# Shaping a nanobody against a CarD-like domain

How does a binder grip a surface where opposite charges and oily side chains sit close together? The target here, a CarD-like/TRCF RNAP-interacting domain-containing protein from unclassified Candidatus Fermentibacteria, presents a mostly helical site that mixes arginines, lysines and acidic residues with leucine and methionine. Any charged group that a binder pulls out of water needs a suitable new partner.

The structures and outcomes that follow are all computed, and none of these nanobodies has been made or measured in a lab.

Target sequence: MRFLVSDMVVHPIHGAGTISEISVKNISGECTECVVVDLMVGNAGVLLPVDSLEDTGLRHIVDESTLDAALGMLADKPRELPGDWRRRIENLRERVHSGDPRLVATAVRDIVARAGHSKVNPSEKRVLSEAIGVLAGEVALVKKMDVTTARRLVERRAGVHPDV

Starting nanobody (VHH): QVQLQESGGGLVQAGGSLRLSCAASGNTSGLLMMGWYRQAPGKEREFVAAIDDDGTAFYADSVKGRFTISRDNAKNTVYLQMNSLKPEDTAVYYCASFETSYWGQGTQVTVSS

Co-folded model of the target and the binder:
Amino acid sequence: MRFLVSDMVVHPIHGAGTISEISVKNISGECTECVVVDLMVGNAGVLLPVDSLEDTGLRHIVDESTLDAALGMLADKPRELPGDWRRRIENLRERVHSGDPRLVATAVRDIVARAGHSKVNPSEKRVLSEAIGVLAGEVALVKKMDVTTARRLVERRAGVHPDV
Amino acid sequence: QVQLQESGGGLVQAGGSLRLSCAASGNTSGLLMMGWYRQAPGKEREFVAAIDDDGTAFYADSVKGRFTISRDNAKNTVYLQMNSLKPEDTAVYYCASFETSYWGQGTQVTVSS
């Protein structure tokens, strides 16, 4: 997959953003061609070597129909998460870092459902916040709205309370 | 299963005002966030404003302070009050449901200098 300046992209870990620059950078004394991705959430830039882009899992944003399907999954019947908290966190992080907005949406759905009948620990709250951020960043790019509006859309669809 | 019908567009002088309406009909129970995009000829569509079902509003920077979005849930209708209109606001304005990508047919707003 070829990437160009102004392309809208998603990094599986860092989330959605726009390529602002492709240039040679001096990294630890070595000149390397890099892309700079300006992230939607956190207003930070991420520097990625061009040679490593396929290995990182960087991709272009999905089309609107795929994103609408992911948003619809936020309201689907939730699935039970593992009872063991370490297995639960591992399961959720795997979905959130998959790079697939549908899997990210299922993580949000399932954490929110658990919060309705169980106490959510700090690690689960952190995963939830991360998942909402990743999804909201892609929504903002695809639907051409700011990230604050996109986050509200995700939260309302998922049934997230302001305290979570 | 949702139909969105815009009204209220027209021709207005710069500095003038218009109020757009969007009536939703059909299966409206899932309409949480609604609002407006606009598209000028030869340009990409642009987000204008959104309002959720509890009345929280969001605005593009280009219209903030001049436009006000509001909602009457009893009538399933969203309004866009447009004040201090500029020639740059000339566009077709589309009502939208943001979760499901339903769109109205659009209403033309033309602001003359």

Numbering runs sequentially along each chain, without an antibody scheme. Each variant makes one replacement in the parent, meaning the best design so far, and is compared with it.

## 1. A to F at position 50

Replacing A with F at position 50, in CDR2, gives a predicted loss. The alanine only grazes the target's T149, and the phenylalanine finds no lasting partner. Elsewhere, binder residues M33 and F98 pick up contacts, but L32, M33 and F58 lose their packing against the target's R156, R152 and T148, respectively. The ring may be unsettling its neighbours, and the parent keeps its alanine.

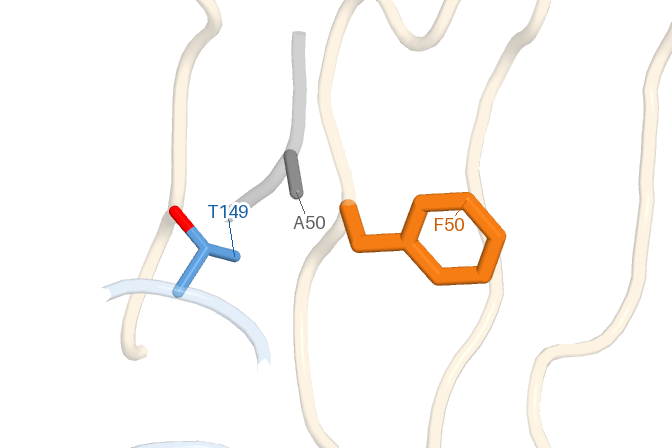
A to F at position 50 beside target T149, with the old side chain in gray, the new one in orange and the target in blue. Throughout, dashed lines are the polar contacts of just the one model drawn; only those that persist from model to model count as bonds in the text.

## 2. S to Y at position 101

In CDR3, S to Y at position 101 brings a large predicted loss. The serine hydrogen-bonds to the target's E64, D68 and K143, whereas the tyrosine variant cannot be placed reliably on the target. Tyrosine also has a hydroxyl, but probably holds it too far out to make those bonds.

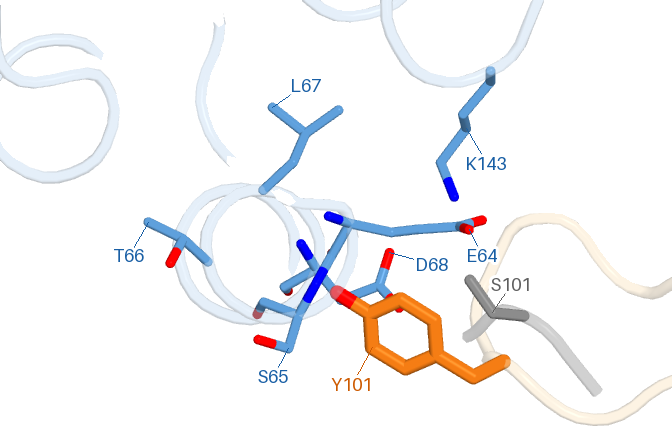
S to Y at position 101, laid onto the parent's pose, with target residues including E64, D68 and K143.

## 3. S to K at position 101

A large predicted loss also follows S to K at position 101. Lysine might seem a natural partner for the target's acidic E64 and D68, yet no trustworthy binding arrangement emerges. A complementary charge apparently cannot stand in for serine's short, close hydrogen bonds.

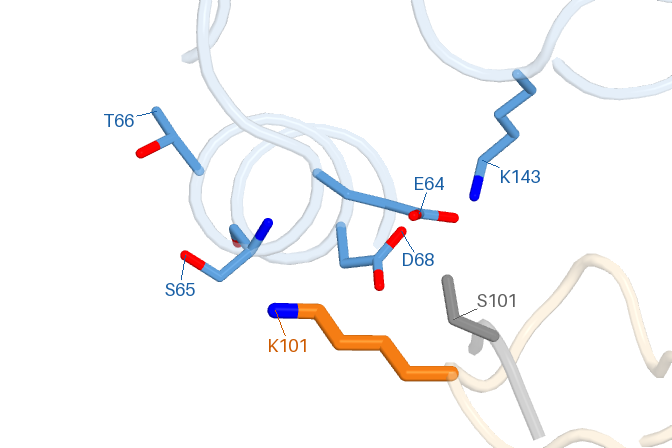
S to K at position 101, superimposed on the parent's pose, near target E64, D68 and K143.

## 4. E to R at position 99

Changing E to R at position 99, in CDR3, produces a large predicted loss. The glutamate rests against the target's L153, while with arginine the nanobody's placement becomes uncertain. One plausible cause is repulsion from the target's nearby R156 and R157. The starting design remains the parent.

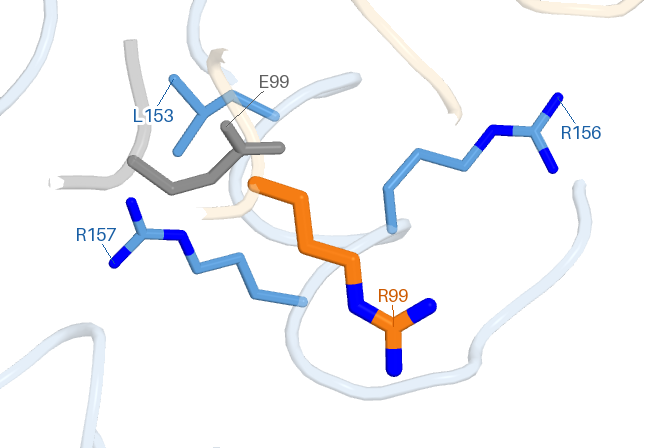
E to R at position 99, with target L153, R156 and R157.

## 5. D to E at position 54

D to E at position 54, in CDR2, yields a large predicted gain. The aspartate forms a salt bridge with the target's R152. Glutamate keeps that bridge and also reaches the target's R156, pairing with its charge and lying against its side chain. In CDR1, the binder's L32 gains contact with target R157.

The charge is the same, so the benefit probably comes from reach: an extra methylene lets the carboxylate serve arginines a helical turn apart. This variant becomes the parent.

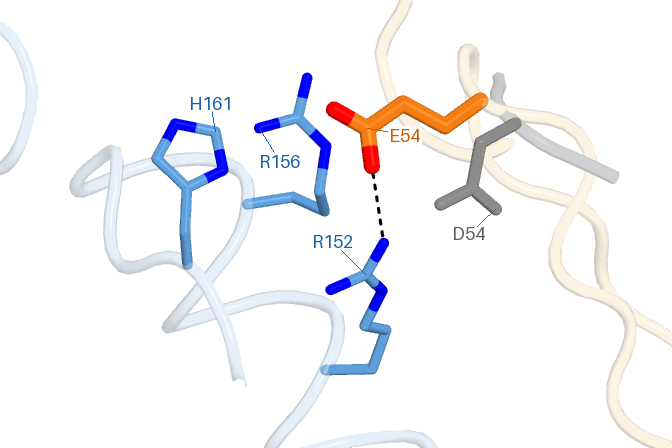
D to E at position 54, with target R152, R156 and H161.

## 6. S to D at position 101

With S to D at position 101, the result is a large predicted loss. Where serine hydrogen-bonds to the target's E64, D68 and K143, aspartate puts a negative charge close to both acids. A hydroxyl can donate a hydrogen bond to a carboxylate, but another carboxylate is likely to be repelled.

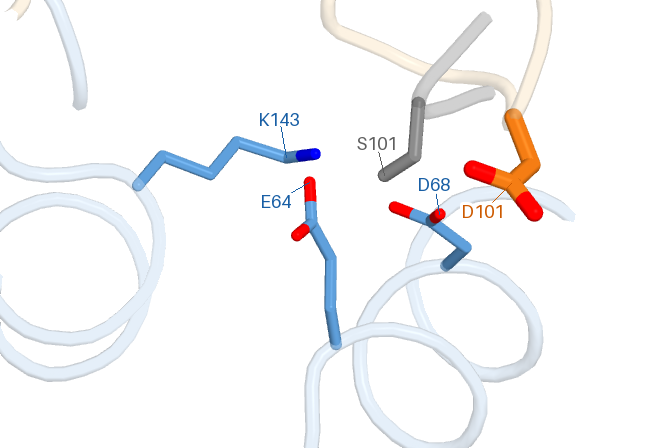
S to D at position 101, with target E64, D68 and K143.

## 7. E to D at position 99

E to D at position 99 leaves predicted binding about the same. In this parent, the glutamate only brushes the target's D68, L71 and L153. Aspartate settles against L153 and forms a salt bridge with target R157, but the binder's F98 loses its own contact with L153. These changes may cancel, and E99 stays.

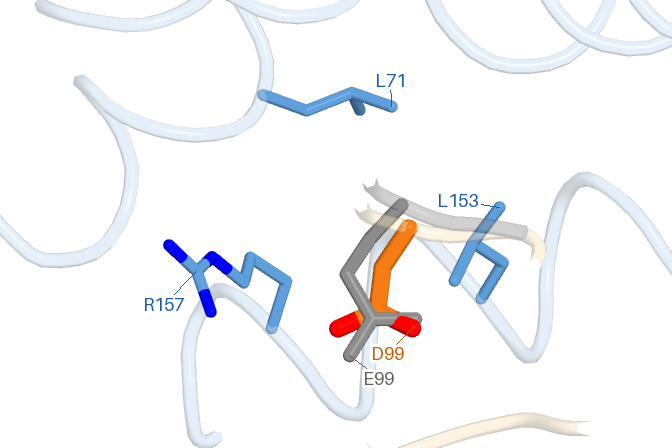
E to D at position 99, with target L71, L153 and R157.

## 8. F to Y at position 98

Replacing F with Y at position 98, in CDR3, causes a large predicted loss. Both residues lie against the target's M145 and L153 and make a backbone hydrogen bond to its K143. The binder's E99 even gains packing with L153, so the contacts do not explain the result. The added hydroxyl may be costly to bury in nonpolar surroundings.

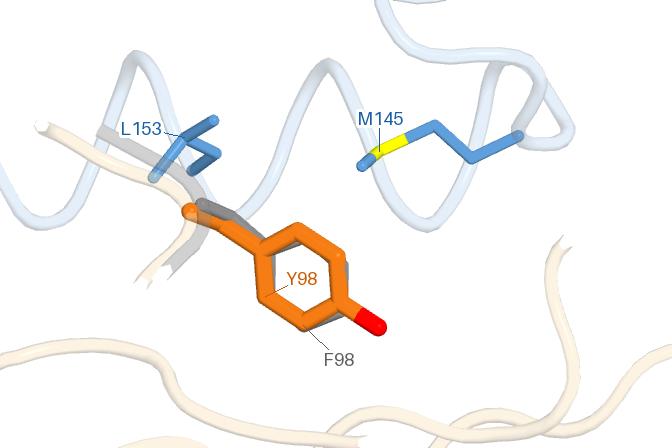
F to Y at position 98, with target M145 and L153.

## 9. F to L at position 98

A predicted gain comes from F to L at position 98. Leucine preserves the backbone hydrogen bond to target K143 and the packing against M145 and L153, so again the contacts offer no explanation. Taken with the tyrosine result, this suggests that a smaller, wholly nonpolar side chain fits more comfortably here. The new parent carries both E54 and L98.

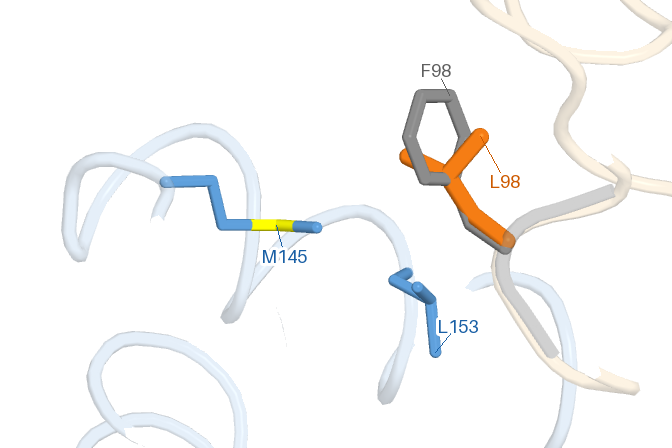
F to L at position 98, with target M145 and L153.

## 10. T to E at position 56

T to E at position 56, in CDR2, makes no appreciable difference to the prediction. Threonine has only glancing contact with the target's R152, and glutamate turns this into a salt bridge. That arginine already pairs with the binder's D52 and E54, so another acid may have little to add. The parent retains T56.

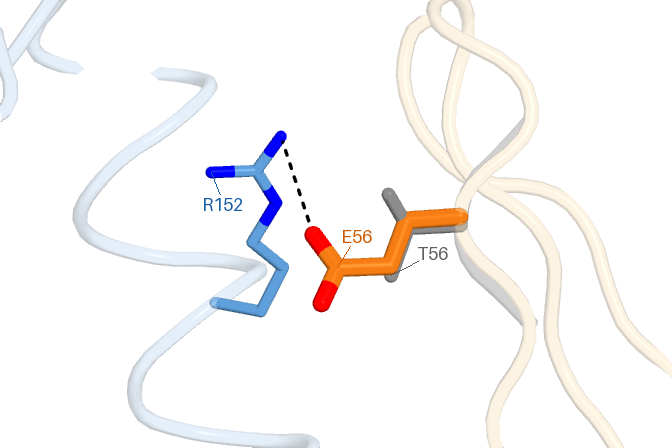
T to E at position 56, beside target R152.

## 11. D to R at position 52

Swapping D for R at position 52, in CDR2, leads to a large predicted loss. The aspartate forms a salt bridge with target R152 and sits against R156, but the arginine variant has no dependable modelled fit. Reversing the charge presumably trades an attraction for repulsion from both target arginines.

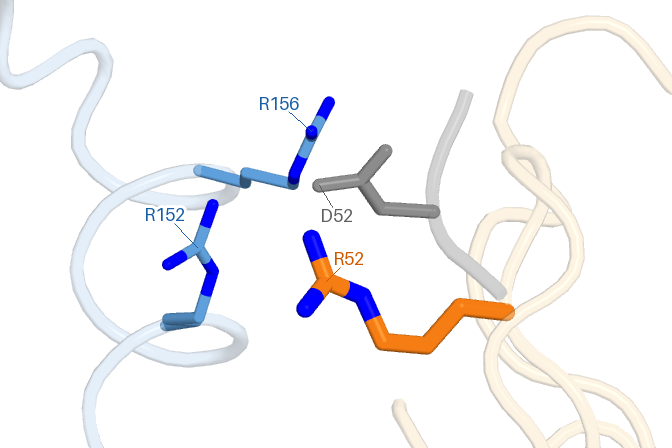
D to R at position 52, with target R152 and R156.

## 12. S to V at position 101

For S to V at position 101, the prediction is a large loss. Serine's hydrogen bonds to the target's E64, D68 and K143 disappear, and valine merely skims D68. Valine is fairly small but has no hydroxyl. Alongside tyrosine, lysine and aspartate, it suggests that this position needs to be compact, uncharged and able to hydrogen-bond, all at once.

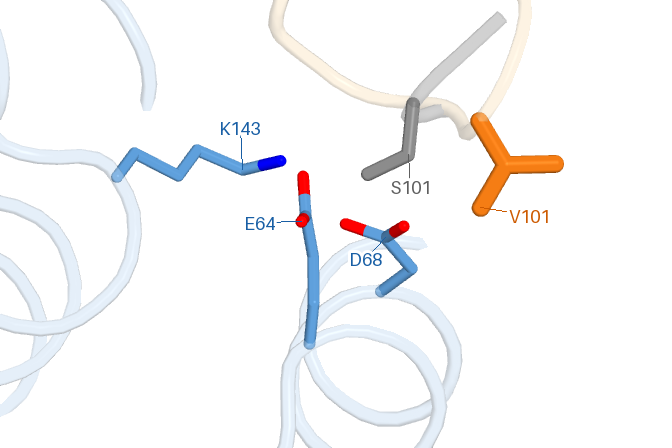
S to V at position 101, with target E64, D68 and K143.

## 13. T to S at position 56

Predicted binding holds steady with T to S at position 56. Serine, like threonine, makes only faint contact with the target's R152. Threonine's methyl group therefore seems to contribute little, and the parent is unchanged.

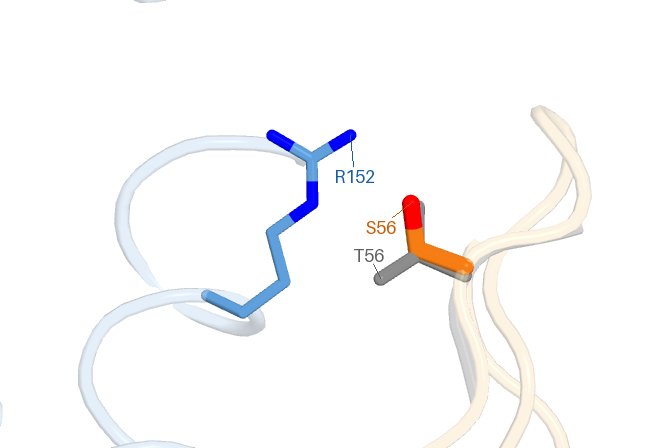
T to S at position 56, beside target R152.

## 14. T to W at position 56

T to W at position 56 is predicted to be roughly neutral. The broad indole ring lies against target R152, which threonine scarcely reaches. Meanwhile, the binder's L32 gains packing with target R156 and its E54 loses it. There appears to be room for bulk here but no net reward, so tryptophan is not carried forward.

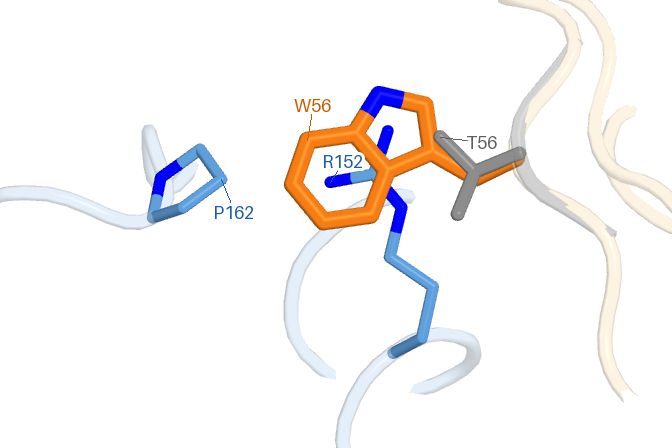
T to W at position 56, with target R152 and P162.

## 15. T to D at position 56

Neither a gain nor a loss is predicted for T to D at position 56. As with glutamate, a marginal contact with target R152 becomes a salt bridge, perhaps a redundant one. Threonine stays, at a position that seems indifferent to every replacement tried.

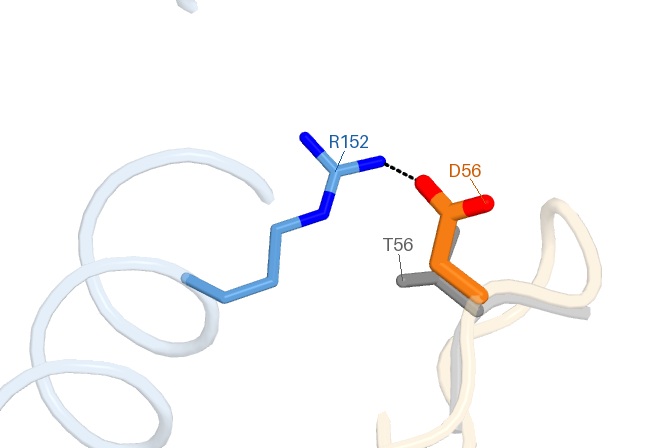
T to D at position 56, beside target R152.

## The resulting design

The best design overall combines D to E at position 54 with F to L at position 98. It shows a large predicted gain over the starting nanobody, and its interface is modelled with confidence.

Final sequence: QVQLQESGGGLVQAGGSLRLSCAASGNTSGLLMMGWYRQAPGKEREFVAAIDDEGTAFYADSVKGRFTISRDNAKNTVYLQMNSLKPEDTAVYYCASLETSYWGQGTQVTVSS

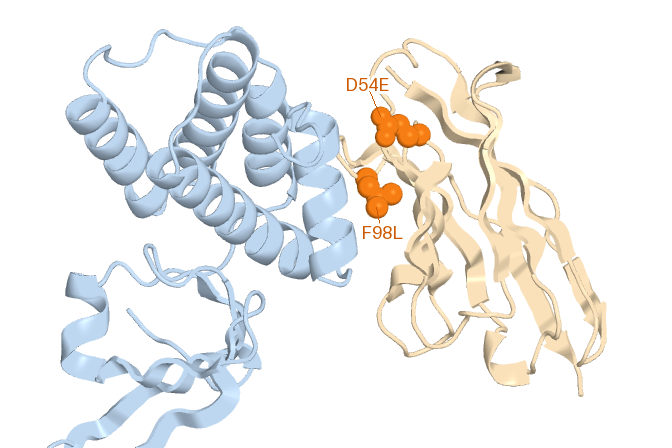
The whole final complex, with the target in pale blue, the binder in pale orange and the replaced side chains, E54 and L98, as orange spheres.

## What this target wants from a binder

The predictions favor an acidic CDR2 facing the target's arginines. The binder's D52 pairs with target R152, D53 pairs with R156, and the longer E54 spans both. Further acid or bulk at binder position 56 adds contacts without a predicted benefit.

Against the target's M145 and L153, they favor a nonpolar side chain of moderate size at binder position 98, with leucine ahead of phenylalanine and tyrosine far behind. At binder position 101, serine is preferred to every alternative tried, probably because its small hydroxyl fits among the target's E64, D68 and K143.

The binder's L32, M33, F47 and F58 supply the surrounding packing, while its Y37 hydrogen-bonds to the backbone of target K143 and its E44 pairs with target K144. These positions, like D53, are not varied here, so their preferences remain open.

The predictions argue against arginine at binder positions 52 and 99, a bulky ring at 50, an added hydroxyl at 98, and giving up the serine at 101. The replacements they reward keep a side chain's charge or nonpolar character while adjusting its length or shape.